# Recognition of an OmpR/PhoB-type domain by a helical minibinder

The target is an OmpR/PhoB-type domain-containing protein from Burkholderiales, and the starting design is a 63-residue minibinder.

Target sequence: MYSFSSPRHTFDNSTMPGLAPAGSRADEPATEAVPECVAPLRFGRCEVRIASREVLVDGLPRALQPRPFDLLVYLIESRDRVRTTDELLDQIWRHEIVQPGSLAAAVMRIRQAVCDGSPGIGQVIRTYPRVGYRFVAVLDGDGPR

Starting design: SEFERLIRYFRREFDDEEIYRRFRAFVQENAGRGLSPNEIVSSFLDEFEEDNARYARRRLRAA

Here is the predicted structure of the unmutated complex.
């Protein structure tokens, strides 16, 4: 585990929502008042924590490499439609030259991590041959699709 | 038959004959070594991902 500090060198500390550890804040916890778009994603027995980049099944951590993790999150966030192979390569591999099958390999990593097709999880990623992929598990709290 | 299912699954997921042949050969080479299907997949993917950097360098030189 490594941490880095990005100094916020140009703004006054009096205006920032501080990450400064110098002062302890006993203020109201801003849990519900903070506009958070990074909530854990839950489906079946799985949880994907975007902020900490973790995948858990039955509360136990599952290994997933960074690129497959980004792919998983992207597929979840774009679950309303099938994402083509070219779209996924462009979004996740961003101008990299990759060998054929790199996308399918990343999908297999995802499927291993989330136990795709297992009892109590069901299908998570659906392959559309010669087209692309789609996240098809039901997110907790998801409305009609 | 577990390995046959694995090979069929892989054929569906990798729409590329060369990669499919590589995987089938990898399974045949490693199935007799006490590896489970899941371990075979993980080992193949490890090798595949390591090859990716070499592939990219070759394509850049060829361009």
């Amino acid at each position: 585990m490594y941490s880095f500090s990005s100094p916020r060198h140009t703004f006054d500390n009096s205006t920032m929502p501080g990450l400064a550890p110098a002062g302890s804040r006993a203020d109201e916890p801003a849990t519900e008042a903070v506009p958070e778009c990074v909530a854990p994603l839950r489906f079946g027995r799985c949880e994907v924590r975007i902020a900490s980049r973790e995948v858990l099944v039955d509360g136990l951590p599952r290994a997933l490499q960074p690129r497959p993790f980004d792919l998983l999150v992207y597929l979840i966030e774009s679950r309303d439609r099938v994402r083509t192979t070219d779209e996924l390569l462009d979004q996740i591999w961003r101008h990299e030259i990759v060998q054929p099958g790199s996308l399918a390999a990343a999908v297999m990593r995802i499927r291993q991590a989330v136990c795709d097709g297992s009892p109590g999880i069901g299908q998570v990623i659906r392959t559309y041959p010669r087209v692309g992929y789609r996240f098809v598990a039901v997110l907790d709290g998801d409305g009609p699709r | 038959s577990e390995f046959e299912r694995l090979i069929r699954y892989f054929r569906r997921e990798f729409d590329d004959e060369e990669i499919y042949r590589r995987f089938r050969a990898f399974v045949q080479e490693n199935a007799g070594r006490g590896l489970s299907p899941n371990e075979i997949v993980s080992s193949f993917l490890d090798e595949f991902e390591e090859d990716n950097a070499r592939y990219a360098r070759r394509r850049l030189r060829a361009a």

Every structure and binding outcome here comes from computation, and none from experiment. Residues numbered up to 63 are the binder's; all the target residues discussed have higher numbers.

The starting design lies against a target helix that includes A105, M108, R109, R111 and Q112. From binder helix 1 and the following loop, Y9, F10 and F14 gather around M108, while E13 forms a salt bridge with R111. Helix 3 places L45 against the target helix, pairs D46 and E49 with R109, and continues along the target loop from I97 to G101.

Each variant is made from, and compared with, the best design so far, called the incumbent.

## 1. F48P

F48P is predicted to destabilize the complex severely. In helix 3, F48 rests against the target's Q99, G101, S102 and A105, and its backbone hydrogen-bonds to Q99. The variant cannot be placed reliably. Proline removes the aromatic surface and lacks the amide hydrogen a helix needs, so both packing and fold probably suffer.

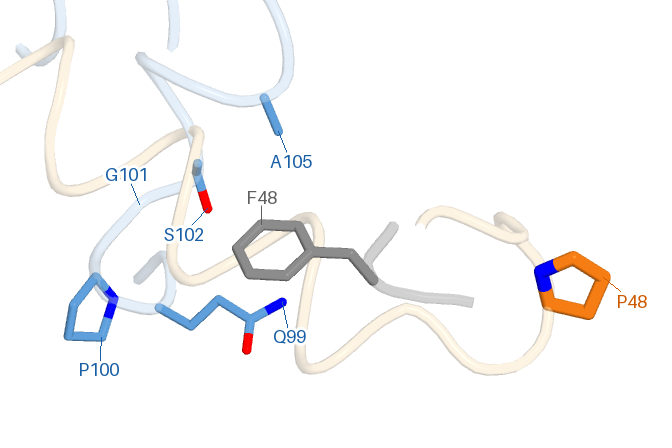
F48P laid onto the incumbent's pose near Q99, G101, S102 and A105, with the old side chain gray, the new one orange and target residues blue. Only one of the repeated predictions is pictured each time, with dashes for its possible hydrogen bonds; a bond that most other predictions lack is treated as absent in the text.

## 2. Y55E/R59S

Y55E/R59S leaves predicted affinity about unchanged, and the starting design stays. Late in helix 3, Y55 covers the target loop from I97 to P100, and R59 leans on I97. E55 keeps only Q99, and S59 hardly reaches I97. The binder shifts, separating F48 from Q99 and V41 from M108. That these losses cost so little suggests that broad coverage of the loop is dispensable.

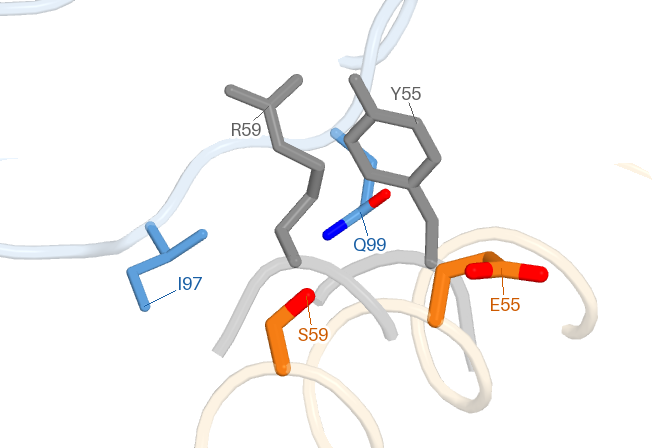
Y55E/R59S beside I97 and Q99, with the old binder laid onto the new pose.

## 3. E49Y

With E49Y, the binder is less likely to bind, by the model. E49 in helix 3 forms a salt bridge with the target's R109, which a neutral tyrosine cannot reproduce. The missing charge is a plausible cause, though the variant's placement is too uncertain to show what the ring does.

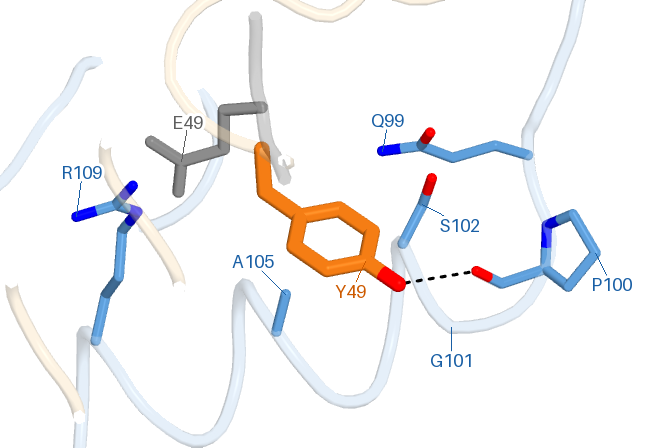
E49Y with R109, A105 and the target stretch from Q99 to S102.

## 4. L45R/A56R

L45R/A56R is expected to reduce affinity sharply, and yields no dependable binding geometry. L45 sits against the target's A105, M108 and R109, while A56, farther along helix 3, touches I97. Arginine at 45 would bring positive charge onto a greasy patch beside R109, but either mutation could contribute.

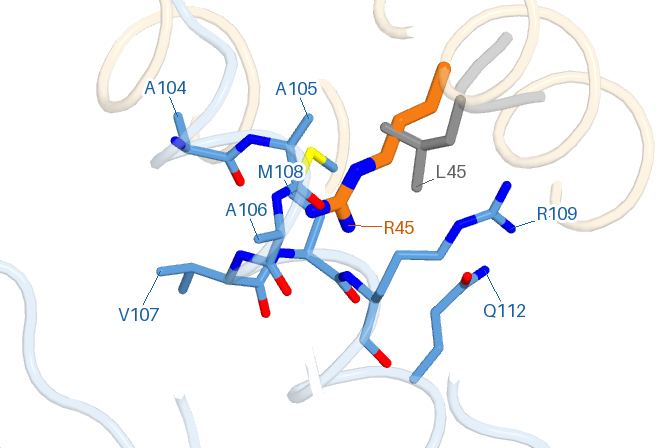
L45R laid onto the incumbent's pose by A105, M108, R109 and Q112.

## 5. F14M/N52Q

F14M/N52Q is predicted to stabilize the complex and becomes the incumbent. In the loop after helix 1, M14 keeps the phenylalanine's contacts with the target's G101, A104 and A105 but gives up M108. In helix 3, Q52 retains the asparagine's hydrogen bonds to S102 and the Q99 backbone, and adds a bond to the I97 backbone.

Flexible methionine may suit a surface of small residues, and the longer amide may reach the target loop more easily. Neither mutation can be credited alone.

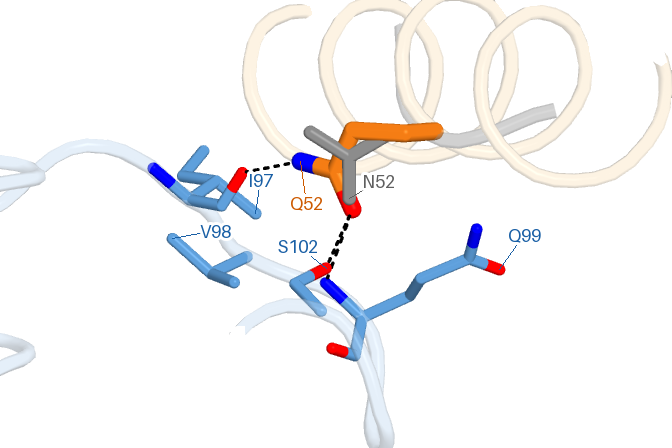
N52Q beside I97, V98, Q99 and S102.

## 6. D15T/S42N

D15T/S42N is expected to reduce affinity. Loop position 15 has no lasting target contact with either side chain. In helix 3, S42 hydrogen-bonds to the target's Q112, whereas the longer N42 bonds to R109. The binder moves, with Y9 leaving M108 and I19 leaving P100. The exchanged hydrogen bond may not repay this lost packing, although an effect of T15 on the binder's loop is also possible.

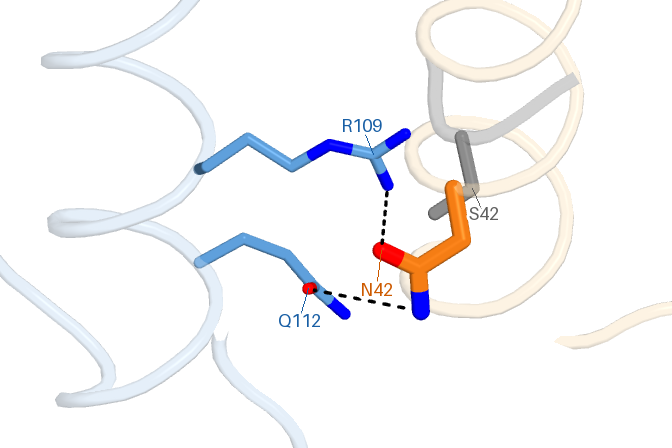
S42N with R109 and Q112.

## 7. E49P

E49P makes the binder far less likely to bind, by the model. Like tyrosine, proline forfeits the salt bridge to the target's R109 and leaves the docking uncertain. It probably also distorts helix 3, which could account for the heavier penalty.

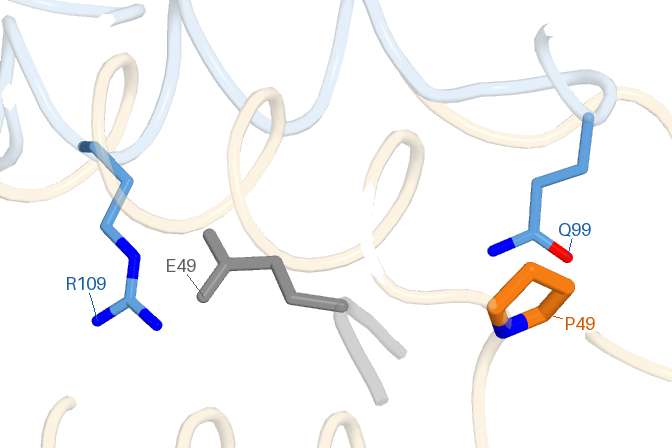
E49P laid onto the incumbent's pose near Q99 and R109.

## 8. L6R

For L6R, a steep drop in affinity is predicted, and no reliable complex emerges. L6 in helix 1 has no persistent contact with the target, so the interface offers no direct explanation. The leucine may support the binder's own core, where a charged side chain would be poorly accommodated.

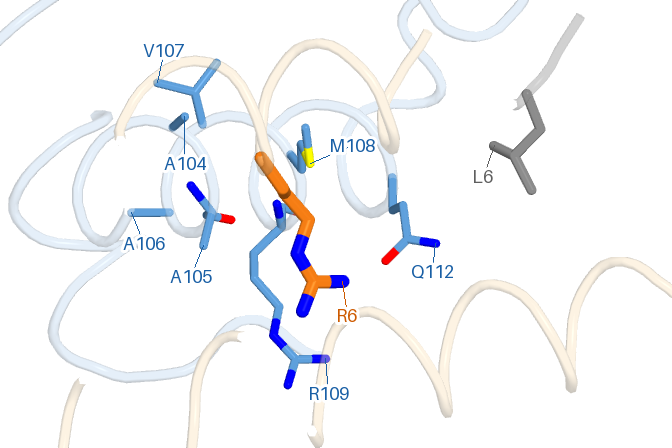
L6R laid onto the incumbent's pose, with the target stretch from A104 to R109 and Q112.

## 9. L45R/A56L

L45R/A56L is predicted to destabilize the complex greatly, leaving the binder's position unresolved. L45 again gives up its seat on the target's A105, M108 and R109, while A56 only grazes I97 in the incumbent. A similar result with either arginine or leucine at 56 points toward the shared L45R, without isolating it.

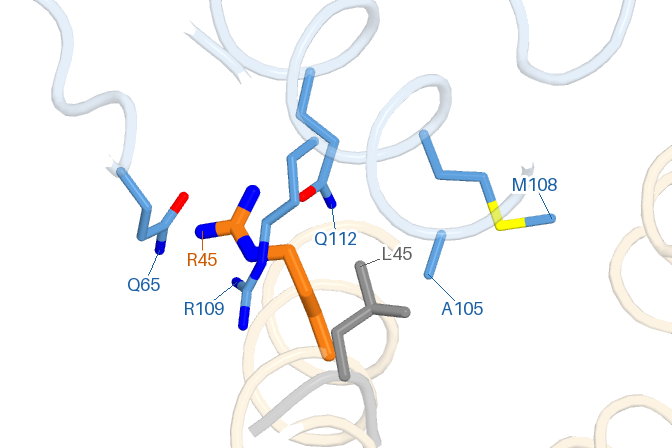
L45R laid onto the incumbent's pose among Q65, A105, M108, R109 and Q112.

## 10. D15M/E49M

D15M/E49M is expected to reduce affinity substantially. Unlike the aspartate, M15 reaches the target's T127, P129, G132 and Y133, and the shifted pose brings I19 onto G101. However, M49 merely brushes R109 where E49 made a salt bridge, and Y9 loses both M108 and its hydrogen bond to R111. New contacts at the edge apparently fail to compensate for those lost along the target helix.

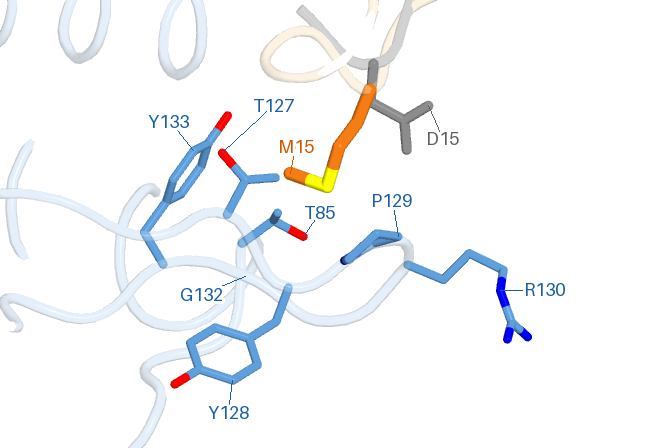
D15M near T127, P129, G132 and Y133, with the old binder laid onto the new pose.

## 11. Y55R

Y55R is expected to enhance affinity and joins F14M/N52Q in the incumbent. The tyrosine lies across the target's I97, V98 and Q99, whereas the arginine only skims Q99. The binder shifts, and F48 loses contact with Q99 and S102. These contacts do not explain the gain. Arginine may simply suit an exposed helical position, consistent with the earlier tolerance of glutamate here.

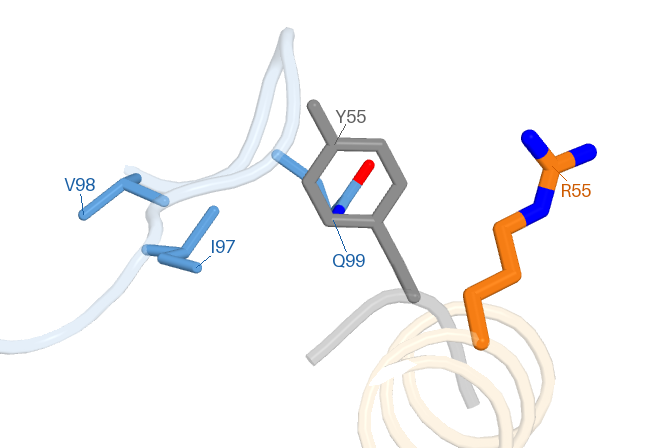
Y55R beside I97, V98 and Q99.

## 12. D16V/L45K

By the model, D16V/L45K is much less likely to bind, and its placement is undetermined. D16 has only a glancing contact with the target's P100, while L45 is central, against A105, M108 and R109. Lysine, like arginine, would put positive charge on that patch. This is the likelier cause, though V16 may also disturb the binder's loop.

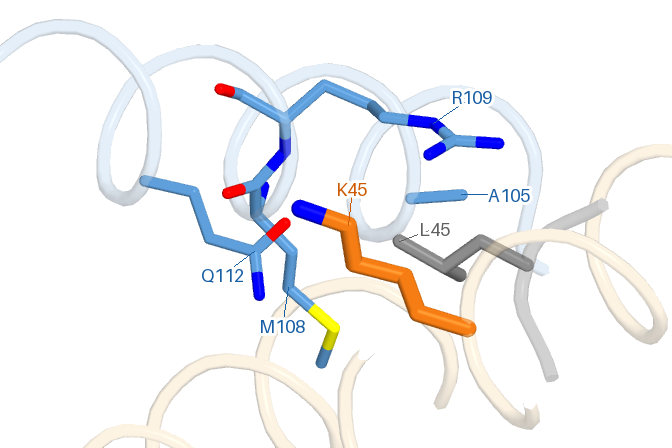
L45K laid onto the incumbent's pose by A105, M108, R109 and Q112.

## 13. E47Q/Q52E

E47Q/Q52E is predicted to destabilize the complex markedly. Position 47 in helix 3 stays clear of the target. In the current pose, Q52 touches the target's Q99 and hydrogen-bonds to the P100 backbone; E52 keeps Q99 but bonds to S102 instead. Elsewhere, E13 gains a hydrogen bond to Y133 and F48 regains S102.

Glutamate cannot donate a hydrogen bond to a backbone carbonyl as an amide can, which may make it a poor partner for this loop. An indirect effect of E47Q remains possible.

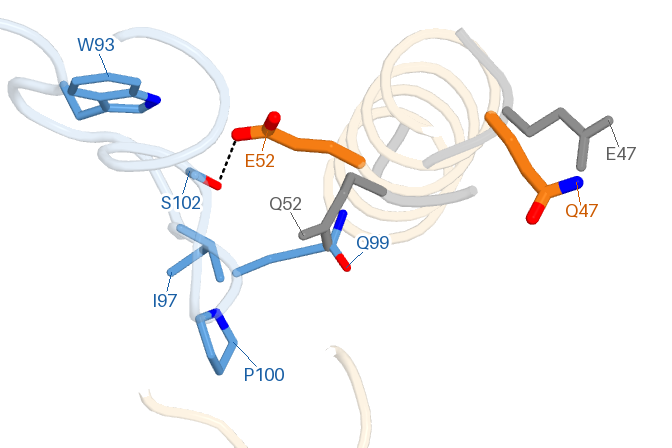
Q52E and E47Q with W93, I97, Q99, P100 and S102.

## 14. E13S/D16S

A large loss of affinity is expected from E13S/D16S. E13 in helix 1 forms a salt bridge with the target's R111, hydrogen-bonds to T127 and touches M108. The short, neutral S13 contacts only R111, to which it hydrogen-bonds, and S16 loses a faint contact with P100. As the binder shifts, Y9 loses its bond to R111, M14 leaves G101 and I19 leaves P100. The glutamate's reach and charge probably anchor this side, though it is not tested alone.

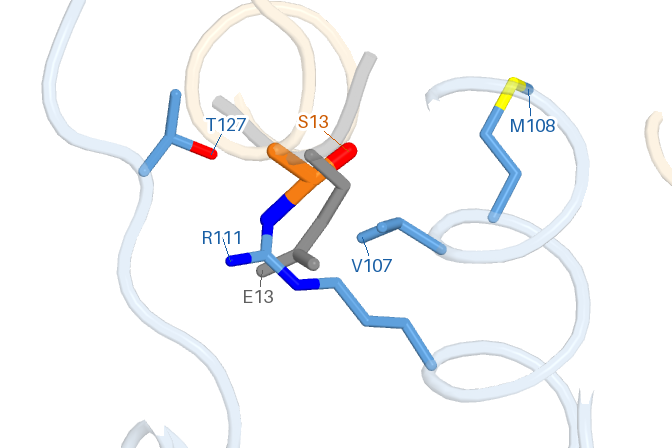
E13S near M108, R111 and T127, with the old binder laid onto the new pose.

## 15. F10Y/I19V

F10Y/I19V is about as likely to bind as the incumbent, by the model, and is not carried forward. Y10 preserves the aromatic contact with the target's M108, while the smaller V19 in helix 2 meets G101 instead of P100. In the shifted pose, Y9 settles against R111 and the E13 backbone bonds to R111 and T127, but E13 and M14 lose some packing. The exchanges seem to balance.

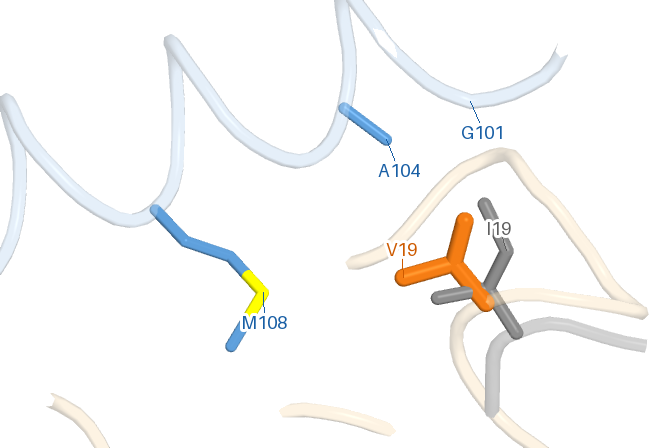
I19V near G101, A104 and M108, with the old binder laid onto the new pose.

## 16. V41L/S43A

V41L/S43A is predicted to stabilize the complex, and both mutations enter the incumbent. L41 rests against the target's Q112 as valine does, and position 43 stays off the interface, so no new contact explains the gain. Leucine and alanine favor helices more than valine and serine do, and may steady helix 3. Their separate contributions are unknown.

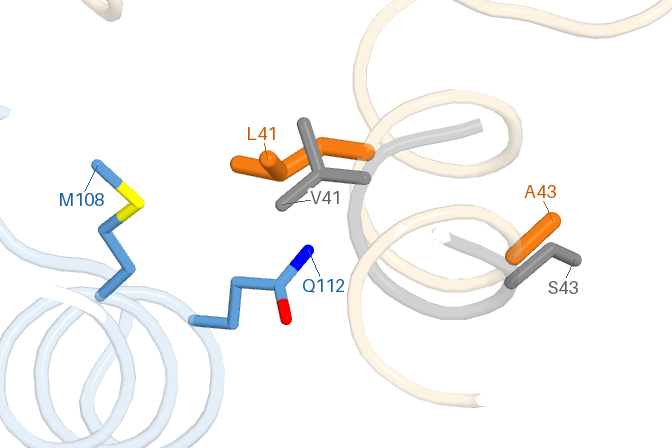
V41L/S43A with M108 and Q112.

## 17. L45D/R55L

L45D/R55L is expected to reduce affinity drastically, with no trustworthy docking. The mutations replace the leucine lying against the target's A105, M108 and R109 and the arginine touching Q99. Aspartate might seem to complement R109, but it offers little to A105 and M108. Either charge at 45 accompanies a large predicted loss, suggesting that nonpolar packing matters most, although a second mutation is always present.

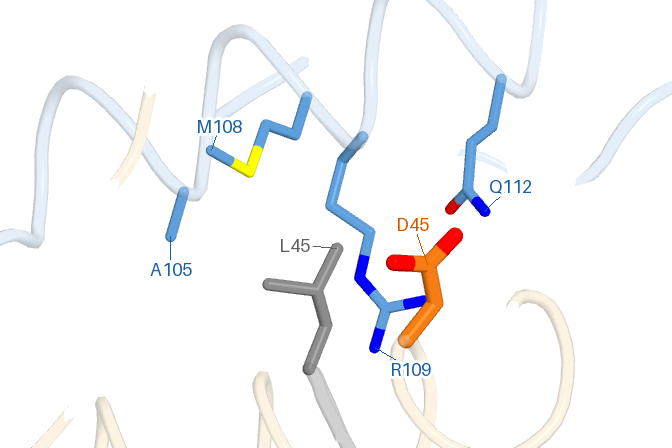
L45D laid onto the incumbent's pose by A105, M108, R109 and Q112.

## The resulting design

The best design carries F14M/V41L/S43A/Q-for-N at 52/Y55R, with the N52Q change inherited from variant 5. Its interface is modelled with confidence, and it is far more likely to bind than the starting design, by the model.

Final design: SEFERLIRYFRREMDDEEIYRRFRAFVQENAGRGLSPNEILSAFLDEFEEDQARRARRRLRAA

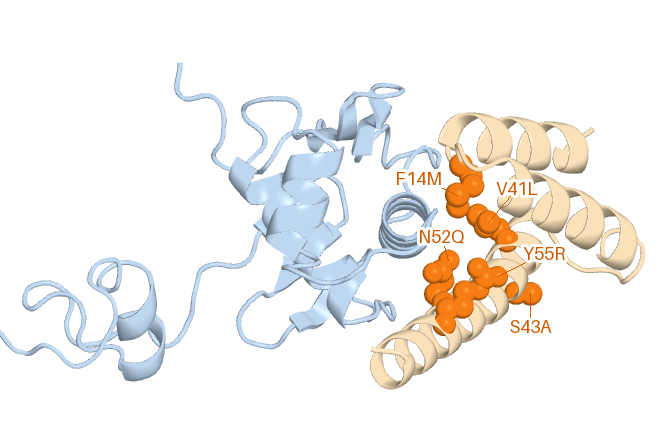
The whole final complex, with the target pale blue, the binder pale orange and side chains that differ from the start as orange spheres.

## What the target wants

The predictions favor a nonpolar center flanked by acidic residues. Binder L45 and F48 cover the target helix around A105, while aromatic residues at 9 and 10, joined by M14, surround M108. Glutamates at 13 and 49 pair with the target's R111 and R109, respectively, and D46 also engages R109.

At the margins, the favored design has a small hydroxyl at 42 and leucine at 41 facing Q112, and a neutral amide at 52 facing the backbone of the target loop. Position 55 does better with arginine than tyrosine, despite making less contact, and helix-forming alanine is accepted at 43.

The predictions argue against proline at 48 or 49, losing the acid at 49, and arginine at 6, even though that position lies off the interface. On the less direct evidence of paired mutations, they also disfavor charge at 45, serine at 13, asparagine at 42 and glutamate at 52.